The nanobody in this exercise covers a patch of strands and loops on a DUF5348 domain-containing protein from Ktedonobacterales. The surface mixes exposed hydrophobic side chains with histidines and charged residues.

Target: MRKRVREGILIRDENKRYCLHELGVPLERALTFTSGYSAEIWLNREWIAGCIEGDGQDYWFFVEGGRRFLLPEHMKARYTELH

Starting nanobody: QVQLQESGGGLVQAGGSLRLSCAVSGSISNIITMDWYRQAPGKQRELVASLADDGDTAYADSVKGRFTITRDNAKNTVYLQMNSLKPEDTAVYYCHAIKLRSRGSYGFSRYWGQGTQVTVSS

Numbering runs sequentially along each chain, not by an antibody scheme. All structures and shifts in binding are computed, and no experiment has checked them. Each mutant is built on, and compared with, the best design so far, called the baseline. Changes are always in the binder.

If D56N and F108W go into the binder, is the complex more or less stable?

Prediction: much less stable. Position 56 in CDR2 only grazes the target's L23, before and after. In CDR3, tryptophan lies against the same target residues as phenylalanine: I11, R12, D13 and L27. These contacts do not explain the drop, and the baseline stays.

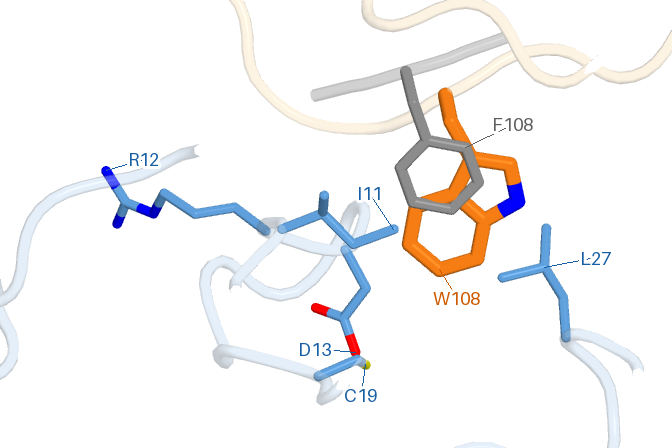
F108W by the target's I11, R12, D13, C19 and L27, with the old side chain gray, the new one orange and target residues blue. The close-ups each come from a single predicted structure, whose polar contacts are dashed; the text goes by what most predictions agree on, which may be fewer bonds.

If we swap in T33V and F108W, does the binder hold on any differently?

Prediction: yes, it loses hold. Valine has no hydroxyl, so CDR1 position 33 gives up its hydrogen bond to the target's H21, though it still rests there and now reaches L23. W108 adds the target's C19. The lost bond may outweigh the added packing here, but the changes cannot be judged separately. Neither is kept.

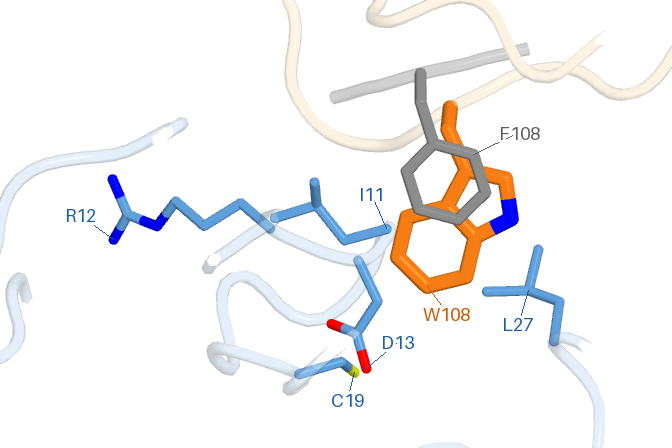
F108W among the target's I11, R12, D13, C19 and L27.

Is binding preserved, improved or reduced following S105F and F108L?

Prediction: greatly reduced, with no reliable bound arrangement. In the baseline, S105 just brushes the target's E73, while F108 covers I11, R12, D13 and L27. Leucine may be too small to replace that ring, or the new phenylalanine may crowd the loop. The baseline stands.

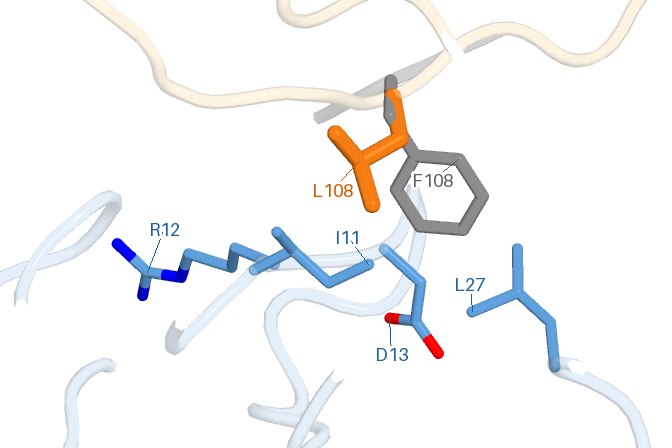
F108L laid onto the baseline's pose, with the target's I11, R12, D13 and L27.

Do S102G, F108W and S109D weaken the interaction?

Prediction: no, it tightens. CDR3 positions 102 and 109 have no lasting target contact in either form, while the larger ring of W108 extends to the target's C19. Binder D53 gains a hydrogen bond to the target's H74, although T33 loses its packing against H21 and L100 leaves H74. Since tryptophan also appears in the earlier losing mutants, its surroundings probably matter. All three changes enter the baseline.

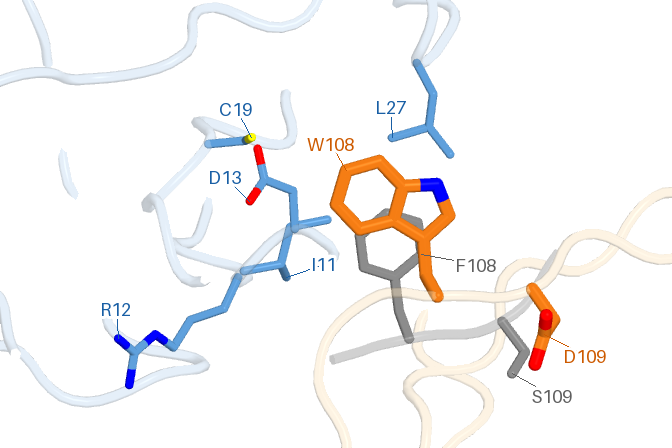
F108W and S109D, with the target's I11, R12, D13, C19 and L27.

With A58P and Y106S, is the complex more or less stable?

Prediction: far less stable, and the binder's placement becomes uncertain. A58 in CDR2 normally touches the target's L23, and Y106 in CDR3 lies along R12, E14 and K16. Serine removes a broad ring and proline restricts the backbone, so either could be responsible. Both are dropped.

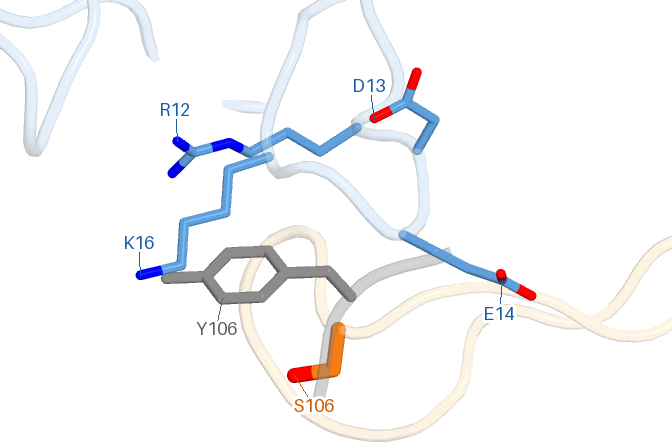
Y106S placed on the baseline's pose, near the target's R12, D13, E14 and K16.

Does the binder grip any differently with T33V and L51M?

Prediction: yes, it holds on better. Position 33 trades its hydrogen bond to the target's H21 for hydrophobic contact with L23, and binder I98 now meets H21. CDR2 position 51 only skims L23 as either residue. T33V also features in an earlier loss, so that bond appears dispensable in some settings, without valine being a sure gain. This mutant becomes the baseline.

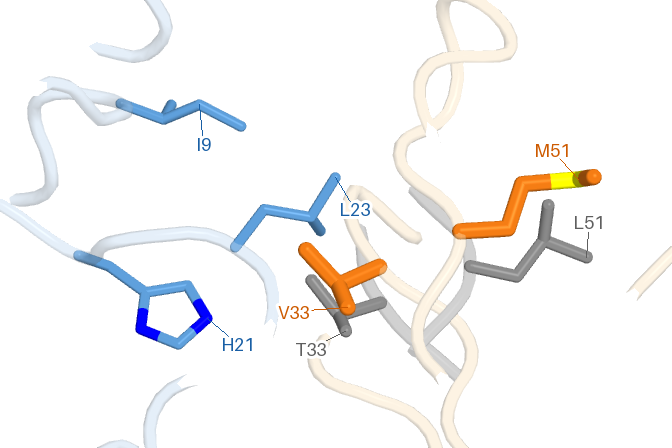
T33V and L51M beside the target's I9, H21 and L23.

Following D56N and I98V, is binding preserved, improved or reduced?

Prediction: improved. The shorter V98 in CDR3 keeps the target's L27 but releases H21, and binder V33 shifts from L23 to H21. N56 still grazes L23 but no longer K76. Binder S50 loses a hydrogen bond to the target's G24 backbone, and Y106 leaves E14. With contacts mostly lost, the gain has no clear explanation. Both changes are carried forward.

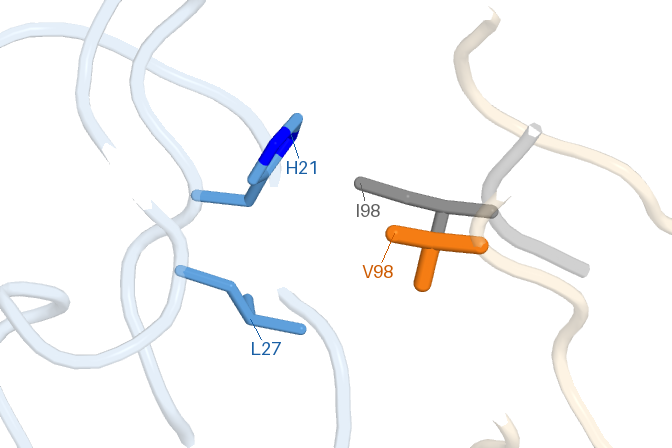
I98V with the target's H21 and L27.

Do R101L and G107A weaken the interaction?

Prediction: yes, severely, leaving no dependable binding geometry. In the baseline's CDR3, R101 forms a salt bridge with the target's E14, and G107 hydrogen-bonds to R12, backbone to backbone. Leucine cannot pair with a charge, and even a methyl group may hinder that close backbone approach. The baseline is unchanged.

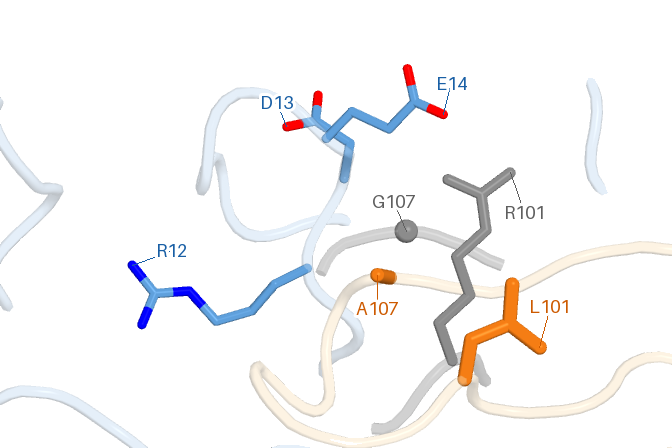
G107A and R101L overlaid on the baseline's pose, by the target's R12, D13 and E14.

Would S50A and G107D make the complex more or less stable?

Prediction: much less stable, with no settled position for the binder. S50 in CDR2 sits against the target's L23, and alanine removes its hydroxyl. Aspartate at 107 brings bulk and negative charge near the target's acidic D13 and E14, a plausible mismatch. We keep neither.

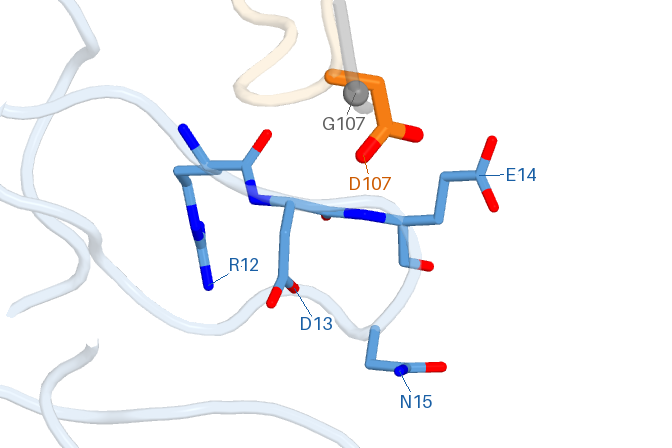
G107D set on the baseline's pose, with the target's R12, D13, E14 and N15.

If we swap in R101K and G107D, does the binder's hold change?

Prediction: yes, it loosens drastically, and no trustworthy complex emerges. Lysine retains the positive charge that pairs with the target's E14, though with different reach. Suspicion therefore falls more on the repeated loss of glycine opposite the target's R12. The baseline remains.

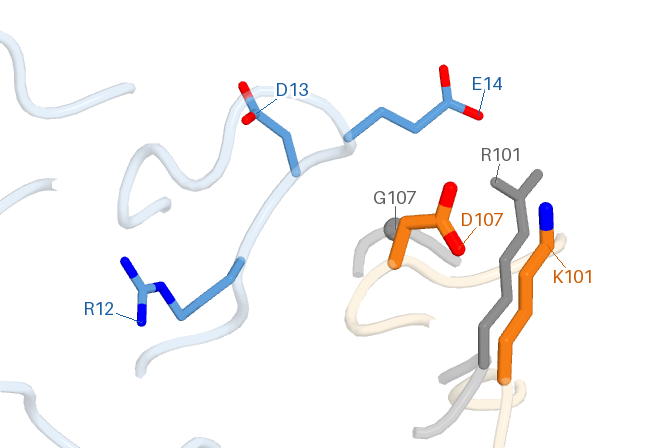
G107D and R101K laid onto the baseline's pose, near the target's R12, D13 and E14.

Do I32V, S50T and L100I preserve, improve or reduce binding?

Prediction: they reduce it sharply, and the bound arrangement is doubtful. In the baseline, CDR1's I32 contacts the target's H21 and H74, S50 contacts L23, and CDR3's L100 contacts I11 and E73. Shortening one side chain and adding branches near the backbone at the others may spoil a close fit. All are discarded.

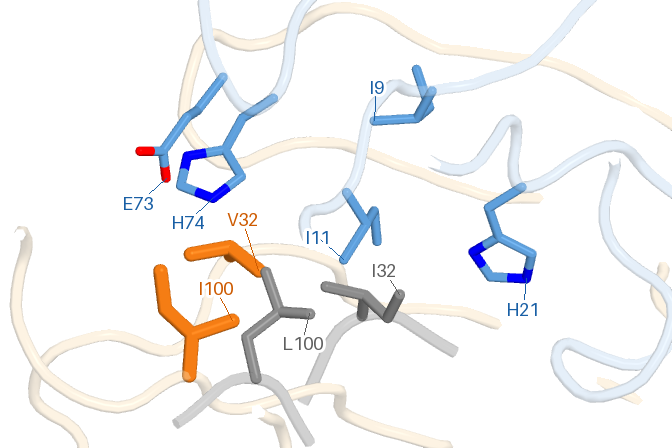
L100I and I32V with the target's I9, I11, H21, E73 and H74.

Is the interaction weakened by A52V and Y106F?

Prediction: yes, greatly, with no convincing placement of the binder. A52 in CDR2 lies against the target's L23, where valine may not fit. Y106 rests on the target's R12 and K16 and hydrogen-bonds to R12, and phenylalanine lacks its hydroxyl. The baseline holds.

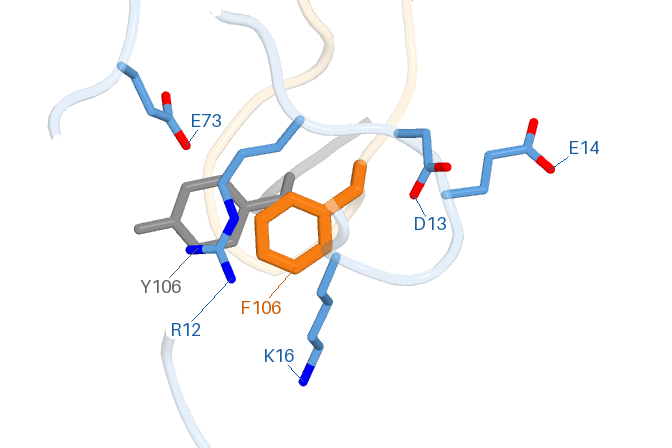
Y106F beside the target's R12, D13, E14, K16 and E73.

If W108Y, D109S and R110T go in, is the complex more or less stable?

Prediction: far less stable. Y108 keeps the target's I11 and L27 but loses R12, D13 and C19. T110 forfeits arginine's salt bridge to E28 and scarcely reaches L27, while position 109 stays off the target. Binder V33 moves from H21 to L23, L100 moves from E73 to H74, and S50 regains its bond to G24. These shifts apparently cannot repay the lost ring area and charge pairing, so nothing is kept.

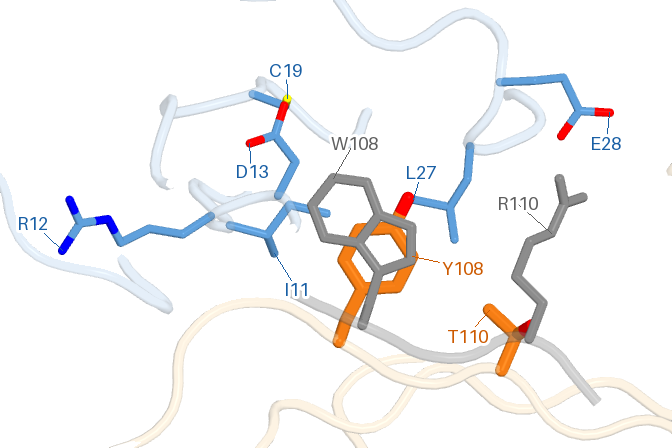
W108Y and R110T with the target's I11, R12, D13, C19, L27 and E28.

Does the binder hold on differently with R101P and Y106F?

Prediction: yes, it loses much of its hold. P101 abandons the salt bridge to the target's E14 and only brushes H74. F106 still lies on R12 and K16, but without the hydrogen bond. Binder I32 and D53 lose H74, and L100 moves there from E73. Packing alone seems a poor substitute for these polar links, and the baseline stays.

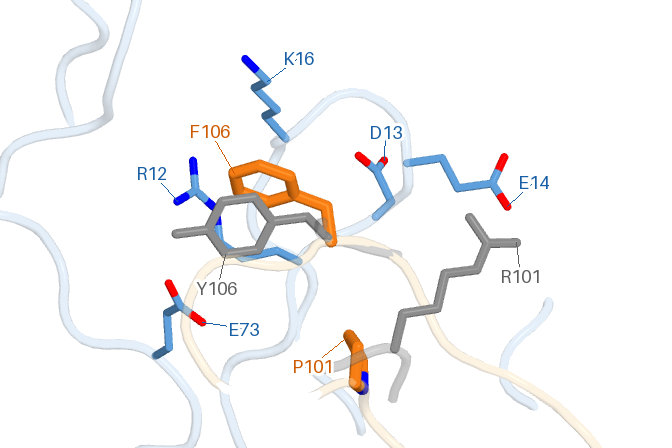
Y106F and R101P near the target's R12, D13, E14, K16 and E73.

Is binding preserved, improved or reduced after L100W, Y106S and G107Q?

Prediction: heavily reduced, with no reliable bound structure. These changes put a bulky ring by the target's I11 and E73, strip the ring from R12 and K16, and add a side chain at the backbone contact with R12. Any could unseat CDR3, and none is retained.

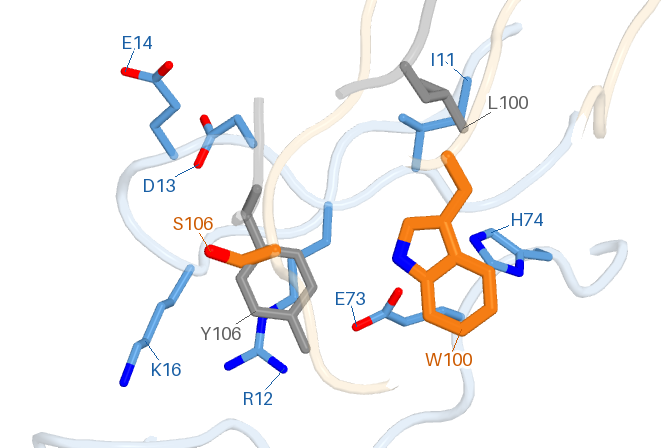
Y106S and L100W with the target's I11, R12, D13, E14, K16, E73 and H74.

Do D53S and G107R weaken the interaction?

Prediction: yes, badly, and the binder's position is unresolved. Serine in CDR2 may be too short to keep D53's hydrogen bond to the target's H74. At 107, small, acidic, polar and now basic replacements all accompany large losses, suggesting a need for glycine itself, although each comes with other changes. The baseline stands.

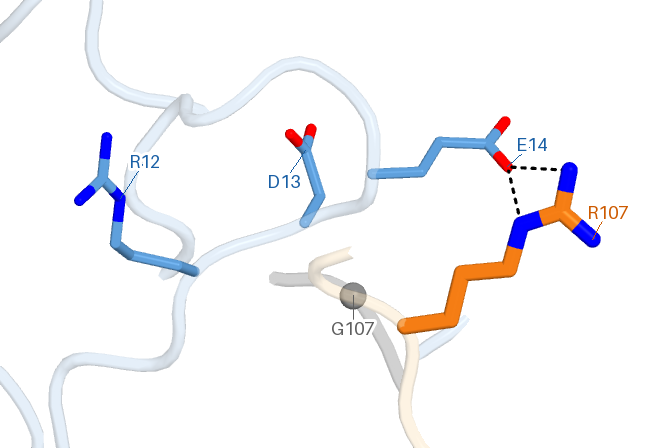
G107R by the target's R12, D13 and E14.

With V33F and V98L in the binder, is the complex more or less stable?

Prediction: much less stable, with no credible fit. V33 touches the target's H21 and V98 touches L27, and enlarging both may overfill the space over these residues. Neither change is kept.

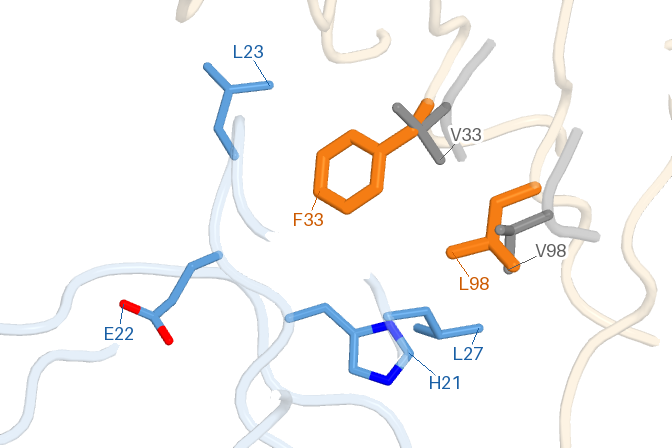
V33F and V98L with the target's H21, E22, L23 and L27.

The best design is thus the baseline reached with D56N and I98V, which also carries T33V, L51M, S102G, F108W and S109D. It is predicted to bind far better than the start, with a confidently modelled interface.

Final nanobody: QVQLQESGGGLVQAGGSLRLSCAVSGSISNIIVMDWYRQAPGKQRELVASMADDGNTAYADSVKGRFTITRDNAKNTVYLQMNSLKPEDTAVYYCHAVKLRGRGSYGWDRYWGQGTQVTVSS

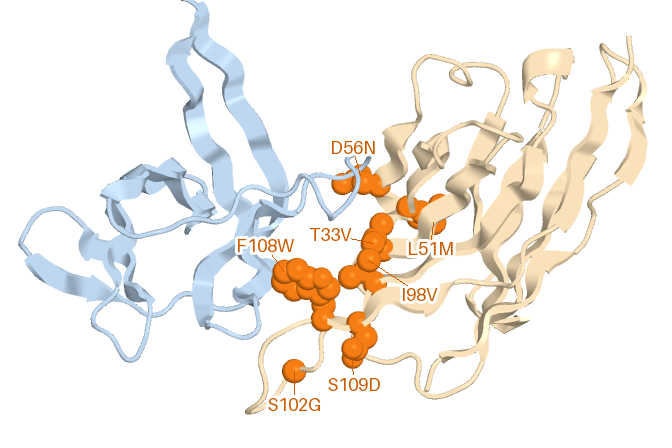
The final complex, with the target pale blue, the binder pale orange and side chains that differ from the start as orange spheres.

What does this target want? The predictions favor a CDR3 fitted closely along the target's I11 to K16, with binder G107 for the backbone bond to R12, Y106 for both ring and hydroxyl, and W108 spanning I11, R12, D13, C19 and L27. They favor binder arginines at 101 and 110 opposite the target's E14 and E28, and D53 opposite H74.

The remaining contacts call for modest side chains. Binder I32 and V33 cover the target's H21, V98 meets L27, and L100 meets I11 and E73. The small S50, A52 and A58 surround the target's L23, and framework L47 lies over G24 to P26.

Since every mutant combines changes, these preferences are inferences. The predictions argue against any side chain at 107, smaller residues at 106 or 108, losing the salt bridges, and added bulk over the target's H21, L23 and L27.